# Editing a nanobody against a Fundidesulfovibrio NUDIX protein

Target, a NUDIX domain-containing protein from Fundidesulfovibrio: METHRKHQSPETEMVEVVDHDGNLLAVIPASEAHRQSLPHRAALTLLFDKLGRLALTRRPQTEALYPGRWELPARGHILPGEAASDAARRLAEGRFPQGLGPLTPQSALKAGEDTAFEALKVFRCTLHSDGDDEELLLVSREELSVLSDDHRELFAPWVVYALKEGVLFPEKTREEGRGEG

Starting nanobody: QVQLQESGGGTVQPGGSLKLSCSAAPEIPIITRPMGWFRQAPGQEREFVAGIGLIGRTTYYADSVKGRFTISRDNAMNAVYLQMNSVKAEDTAVYYCAAGRLSDRVIRPESVRYWGQGTQVTVSS

The predicted pose of the binder on its target:
Amino acid sequence: METHRKHQSPETEMVEVVDHDGNLLAVIPASEAHRQSLPHRAALTLLFDKLGRLALTRRPQTEALYPGRWELPARGHILPGEAASDAARRLAEGRFPQGLGPLTPQSALKAGEDTAFEALKVFRCTLHSDGDDEELLLVSREELSVLSDDHRELFAPWVVYALKEGVLFPEKTREEGRGEG
Amino acid sequence: QVQLQESGGGTVQPGGSLKLSCSAAPEIPIITRPMGWFRQAPGQEREFVAGIGLIGRTTYYADSVKGRFTISRDNAMNAVYLQMNSVKAEDTAVYYCAAGRLSDRVIRPESVRYWGQGTQVTVSS
């Protein structure tokens, strides 16, 4: 049973280091992958309320990097041998044990400095939120765009990066094109 | 702990101007929630004056103050302001700053998360 809180056991957690094509190169402690800036597998589950607003949470003030900034609540490592979709559900359920809808694959981000060298598989699901959670900021695409442009310091840098890469919000057009909404 | 603190109240002559300020504690970033001003005259219920939306691009006003009052925010100072121009005797009241919940798009009195303690504005006739 692979159960852990977000970012709570990074030193003992094993990760899969990968090459540019996603092929497994090594299984090592996460602390070592981070220290050497080695690309390794991770998952991100984007959580949306029924109005299509994206859920963000604030990083603890005790974090070494970007304390107090808004970030995505269900991001973490894919453990050795774990399917990406299983990791995405585990991470989302770790933060929200109830109220989650079906998980849907959405996109991927290549490992690099902007992802802390995580090769991210991105999923989405619906979150039923009571709207009274002061630890959960719910924003539309337009609101996040304005806030990140005018107040980038409020967000972890990778949130701004992910927004610019177009991976945070589902496309609005349906059939063909799959273009911009 | 003081979460919202109003300042700038005082006495002003009819037709004059006054600027109210509301400073929020650093742990309460105002840009991520709707903000507003309410007022209460003696013997009356607290009434809405002005509001500013989550991203600061939508402002709205009670009919009694439209064209005379302007709400604004300074996110670097974590502060909201009420510029009161062409004041009238009926503007005499205690003015309260209000912060909405993170999920709200507009400020409503029943869902205000934080209230300030108020600042007195007196328009001398």
């Amino acid at each position: 049973m692979e159960t852990h809180r977000k970012h709570q056991s990074p030193e003992t957690e094993m990760v899969e280091v990968v090459d540019h094509d996603g092929n497994l190169l090594a299984v090592i402690p996460a602390s070592e992958a981070h220290r050497q800036s080695l690309p390794h597998r991770a998952a991100l589950t984007l959580l949306f309320d029924k109005l299509g607003r994206l859920a963000l949470t604030r990083r603890p003030q005790t974090e070494a990097l970007y304390p107090g900034r808004w970030e995505l609540p269900a991001r973490g490592h894919i453990l050795p041998g774990e399917a990406a979709s299983d990791a995405a559900r585990r991470l989302a359920e770790g933060r929200f044990p109830q109220g989650l809808g079906p998980l849907t694959p959405q996109s991927a981000l290549k490992a690099g400095e902007d992802t802390a060298f995580e090769a991210l598989k991105v999923f989405r699901c619906t979150l039923h939120s009571d709207g009274d959670d002061e630890e959960l900021l719910l924003v539309s695409r337009e609101e996040l765009s304005v806030l990140s442009d005018d107040h980038r310091e409020l967000f972890a840098p990778w949130v701004v990066y992910a927004l610019k890469e177009g991976v945070l919000f589902p496309e609005k057009t349906r059939e063909e094109g799959r273009g911009e909404g | 702990q003081v979460q919202l603190q109003e300042s700038g109240g005082g006495t002003v002559q009819p037709g004059g101007s006054l600027k109210l300020s509301c400073s929020a504690a650093p742990e309460i970033p105002i840009i991520t929630r709707p903000m507003g001003w309410f007022r209460q005259a003696p013997g009356q219920e607290r009434e809405f004056v002005a509001g500013i939306g989550l991203i600061g691009r939508t402002t709205y006003y009670a009919d009694s103050v439209k064209g005379r009052f302007t709400i604004s925010r300074d996110n670097a100072m974590n502060a909201v302001y009420l510029q009161m121009n062409s004041v009238k005797a009926e503007d005499t009241a205690v003015y309260y700053c209000a912060a909405g919940r993170l999920s709200d798009r507009v400020i409503r009195p029943e869902s205000v998360r934080y209230w300030g303690q108020g600042t007195q504005v007196t328009v001398s006739s």

The site lay mostly toward the target's C-terminal end, along an acidic loop (D130 to E134), a strand (L136 to V139) and a helical face bearing E143, V146, L147 and D150. Target R53, R58 and W70 lay nearby. Residues are numbered sequentially along each chain, without an antibody numbering scheme.

All structures and binding outcomes here were predicted by computation, and none was measured. At each step a script edited the incumbent, the best design so far.

## CDR3 along the target's strand and acidic loop

Step 1 made S103G in CDR3. The serine had a backbone hydrogen bond with target R53 and rested against target G131. Predicted binding was much weaker, and the starting design stayed. The variant could not be placed reliably on the target, so no new contacts could be read. Glycine may have left the loop too flexible.

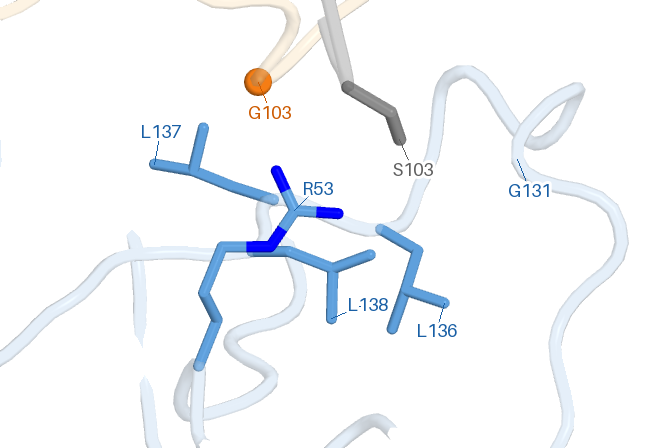
S103G is shown near target R53, G131 and L136 to L138, with the old side chain gray, the new one orange and target residues blue. Dashes in these pictures mark polar contacts in a single prediction; the discussion ignores those that don't recur across predictions.

Step 2 tried S103N, replacing the same serine beside target R53 and G131. Predicted affinity increased, and this became the incumbent. N103 kept both contacts, lay against target L138 and hydrogen-bonded to the backbone of target G131, L136 and L138. Its amide reaches farther than a hydroxyl and offers separate donor and acceptor groups, which probably let it tie CDR3 to the exposed main chain.

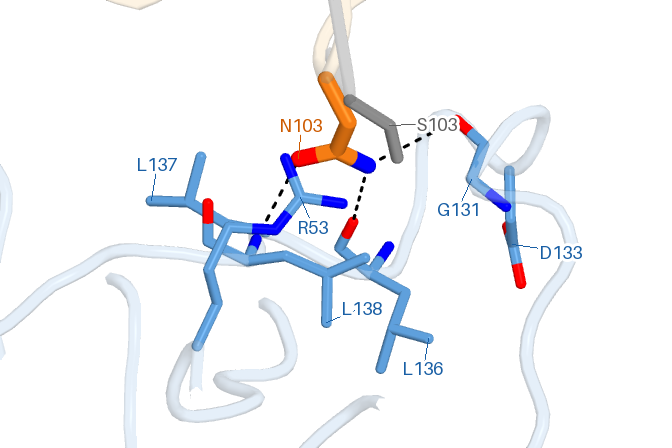
S103N is shown with target R53, G131, D133 and L136 to L138.

Step 3, L102A, shortened a CDR3 leucine that touched target W70, E134 and L137 and had a backbone hydrogen bond with E134. The edit was computed to be favorable and was kept. A102 only grazed target G131 to D133, but CDR1 gained contacts: binder P29 and I31 met target W70, and binder P26 formed a backbone hydrogen bond with target R58. Removing bulk apparently let the neighboring loop settle in.

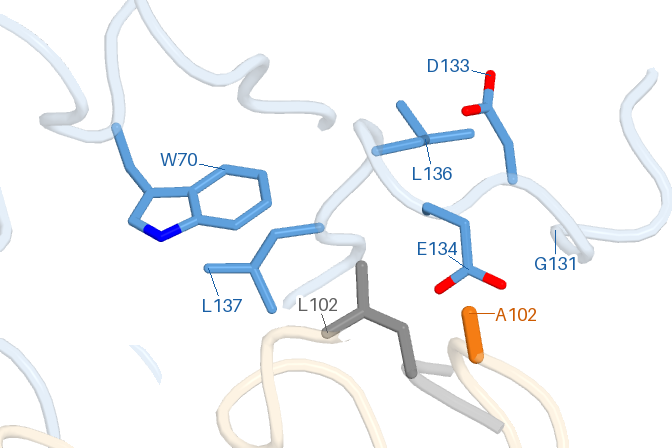
L102A is shown among target W70, G131, D133, E134 and L137.

Step 4 was R105S in CDR3. The arginine formed a salt bridge with target E143 and a hydrogen bond to the target L138 backbone, while lying against the like-charged target R53. The variant was a poorer predicted binder and was dropped. S105 made no lasting contact, suggesting that the arginine's polar bonds had outweighed any repulsion.

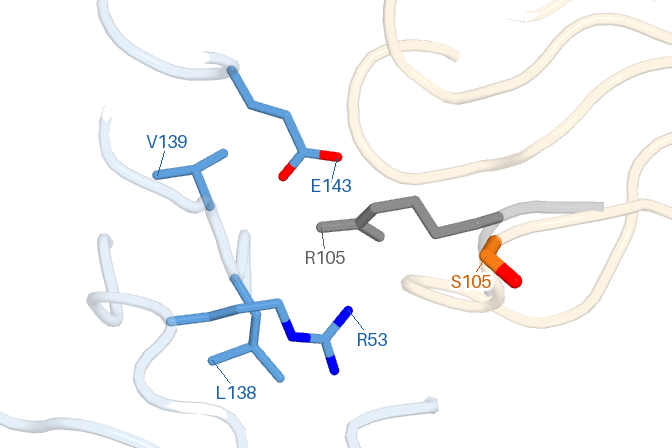
R105S is shown with target R53, L138, V139 and E143.

## The CDRs around target W70, the acidic loop and the helix

Step 5 combined P29Y in CDR1 with I55M in CDR2. The proline sat against target R58 and W70, and the isoleucine against target E143 and V146. Predicted affinity was essentially unchanged, and neither edit was kept. Y29 added hydrogen bonds to target R58 and E135 and covered more surface, while M55 retained the isoleucine's partners. Binder P26 lost its bond to target R58, perhaps offsetting the gains, but the two edits could not be judged separately.

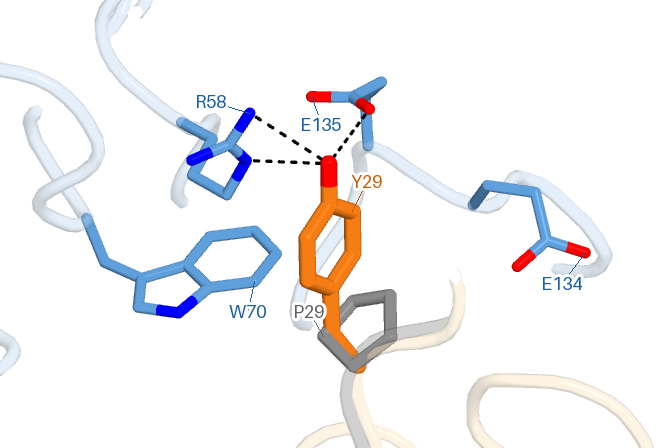
P29Y is shown with target R58, W70, E134 and E135.

Step 6 made A102V, where the alanine lightly brushed target G131 to D133. Predicted affinity decreased sharply, so alanine stayed. V102 leaned on target E134, while binder P26 and P29 lost their hold on target R58, and P29 also left target W70. As with leucine, a larger side chain here seemed to keep CDR1 from seating, and valine's branching next to the backbone may have added strain.

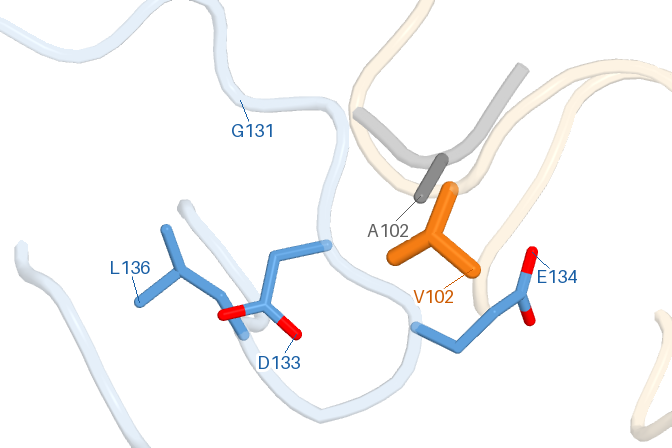
A102V is shown beside target G131, D133, E134 and L136.

Step 7, R113N, replaced a CDR3 arginine that was salt-bridged to target D132. Predicted binding was about as strong as before, and the incumbent stood. N113 hydrogen-bonded to the same aspartate, and binder A102 also gained contacts with it. Together these may have made up for the lost charge pair.

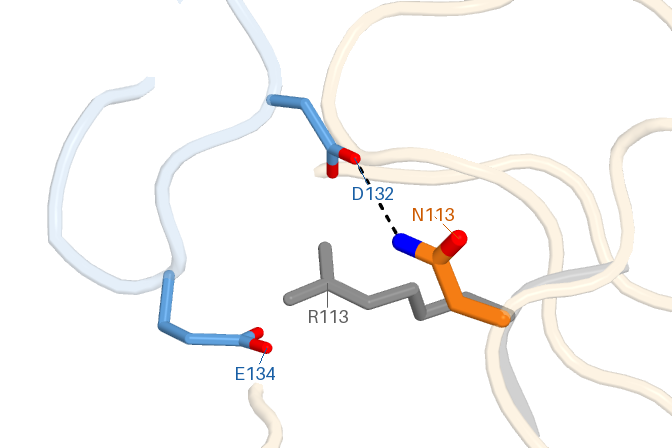
R113N is shown with target D132 and E134.

Step 8 paired P29V and T32I in CDR1. The proline contacted target R58 and W70, and the threonine target W70 and L137. The pair was computed to be unfavorable and was discarded. I32 kept its predecessor's partners and added target E134, but V29 only skimmed the surface. Binder I31 lost target W70 and F155, and binder P26 lost its hydrogen bond. CDR1 probably fitted less snugly, though either edit could have been responsible.

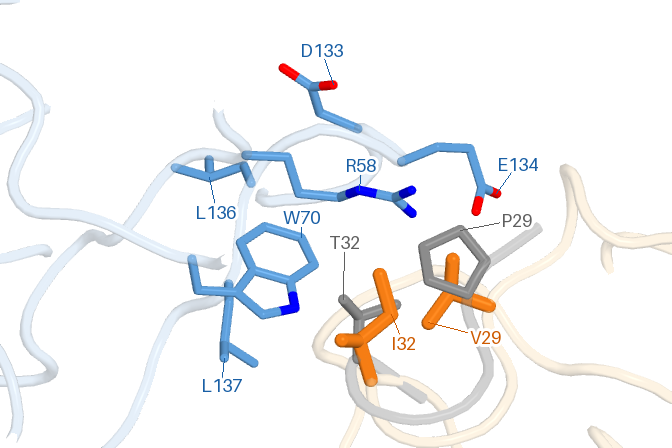
T32I and P29V are shown near target R58, W70, E134 and L137.

Step 9 tried R57Y in CDR2, where the arginine then formed a salt bridge with target E142. Predicted binding was weaker, and arginine was retained. Y57 lay against target V146 on the helix, a nonpolar contact that apparently did not repay the lost charge pair in this design.

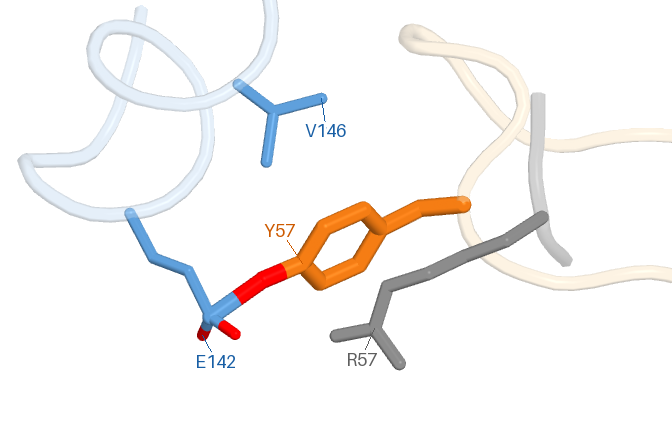
R57Y is shown with target E142 and V146.

## CDR1 opposite target E134

Step 10, R33E, reversed the charge of a CDR1 arginine paired with target E134. The result was a far poorer predicted binder and was set aside. No dependable binding arrangement emerged. A carboxylate facing the acidic loop would plausibly be repelled.

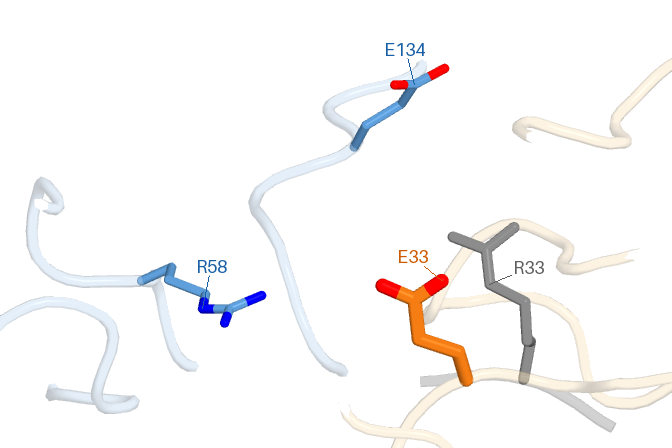
R33E is shown with target R58 and E134.

Step 11 made R33N, again removing the salt bridge to target E134. The edit was computed to be roughly neutral and was not adopted. N33 hydrogen-bonded to that glutamate, which suggested that a hydrogen-bond donor could serve here even without a positive charge.

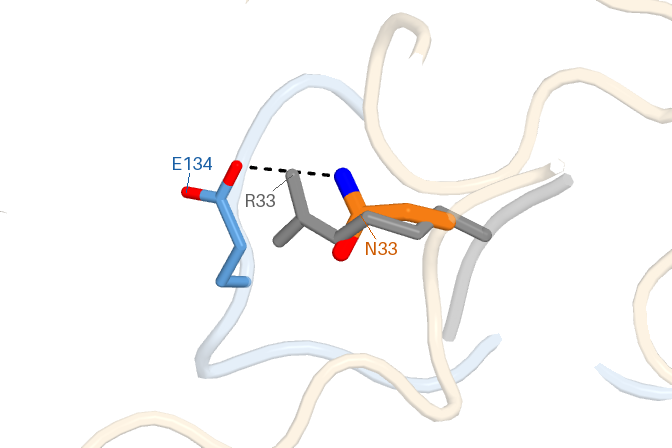
R33N is shown opposite target E134.

## Around target E143, E134 and D150

Step 12 combined L54R in CDR2 with G100P in CDR3. The leucine had only glancing contact with target V139, E143 and L147, and the glycine had no persistent partner. Predicted binding was stronger, and both edits entered the incumbent.

R54 formed a salt bridge with target E143 and a hydrogen bond to the target L138 backbone, despite the nearby target R53. Binder R105 gave up those same two bonds. Elsewhere, binder R57 paired with target D150 and binder R101 with target D130. P100 still had no steady contact but may have stiffened CDR3. The added charge pairs could explain the gain, which could not be assigned to either edit alone.

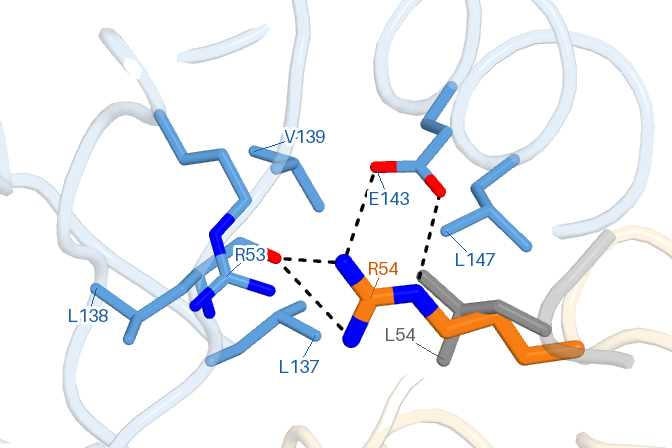
L54R is shown among target R53, L138, V139, E143 and L147.

Step 13 was E27N, at a CDR1 glutamate that scarcely reached target R58 and E134. Predicted affinity held about level, leaving the incumbent in place. N27 was just as loosely engaged, so this side chain probably contributed little.

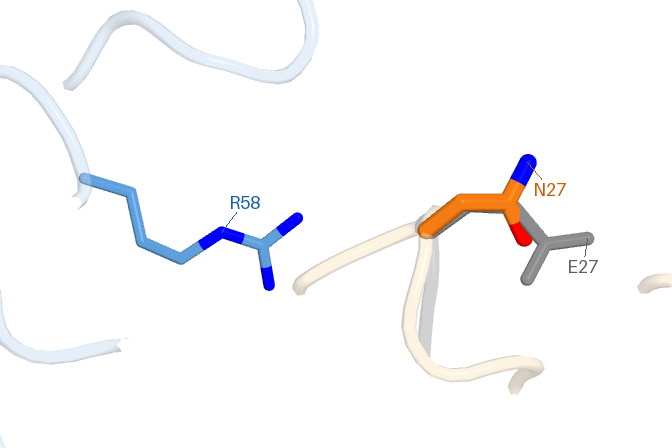
E27N is shown near target R58.

Step 14 tried R33F, at the arginine still salt-bridged to target E134. This was computed to be strongly unfavorable and was rejected. F33 rested on the glutamate, while binder I31 lost target F155 and binder R101 lost its bridge to target D130. Unlike arginine or asparagine, phenylalanine offers the carboxylate no hydrogen bond, a likely cause of the penalty.

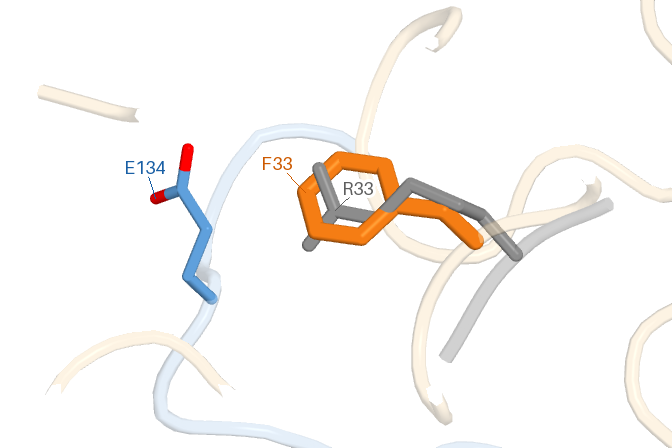
R33F is shown with target E134.

Step 15 applied R57Y to the current incumbent, in which the arginine paired with target D150. Predicted binding hardly changed, and the edit was not kept. Y57 again met target V146, and this time binder framework residue N75 gained a hydrogen bond to target H151. That bond, or the arginine's different partner, may explain the contrast with step 9.

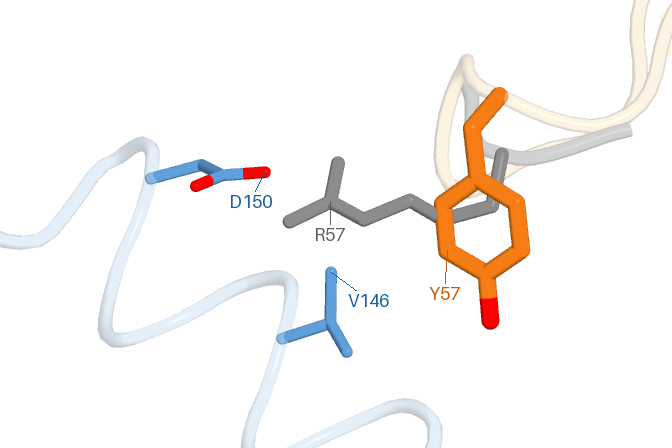
R57Y is shown with target V146 and D150.

## The whole interface

The best design overall came from step 12 and carried L54R, G100P, L102A and S103N. It was a far better predicted binder than the start, with a confidently modelled interface.

Final nanobody: QVQLQESGGGTVQPGGSLKLSCSAAPEIPIITRPMGWFRQAPGQEREFVAGIGRIGRTTYYADSVKGRFTISRDNAMNAVYLQMNSVKAEDTAVYYCAAPRANDRVIRPESVRYWGQGTQVTVSS

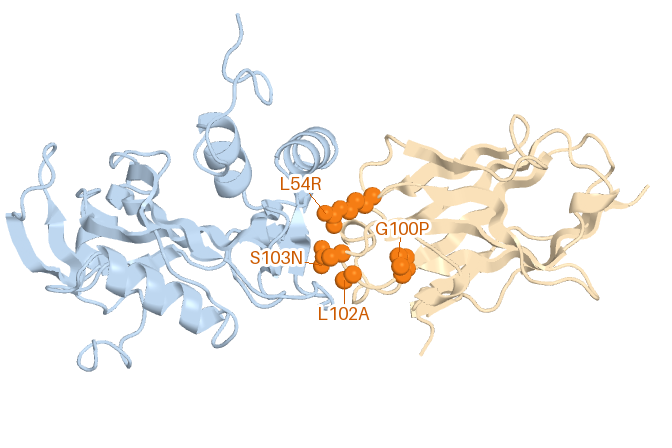
The final complex is shown with the target pale blue, the binder pale orange and the side chains that differ from the start as orange spheres.

The predictions favored a binder with asparagine at 103 to bond with the target's backbone, and a small alanine at 102, which appeared to let binder P29 and I31 reach target W70. They also favored a hydrogen-bond donor at 33 for target E134, and an arginine reaching target E143 and the L138 backbone, supplied by binder R105 or, alongside P100, by R54. Binder R57, R101 and R113 met further acidic residues, although asparagine served about as well at 113 and the value of R57 depended on the surrounding design.

The predictions argued against glycine at binder position 103, valine or leucine at 102, glutamate or phenylalanine at 33, the P29V and T32I pair, and removing R105 while it held target E143.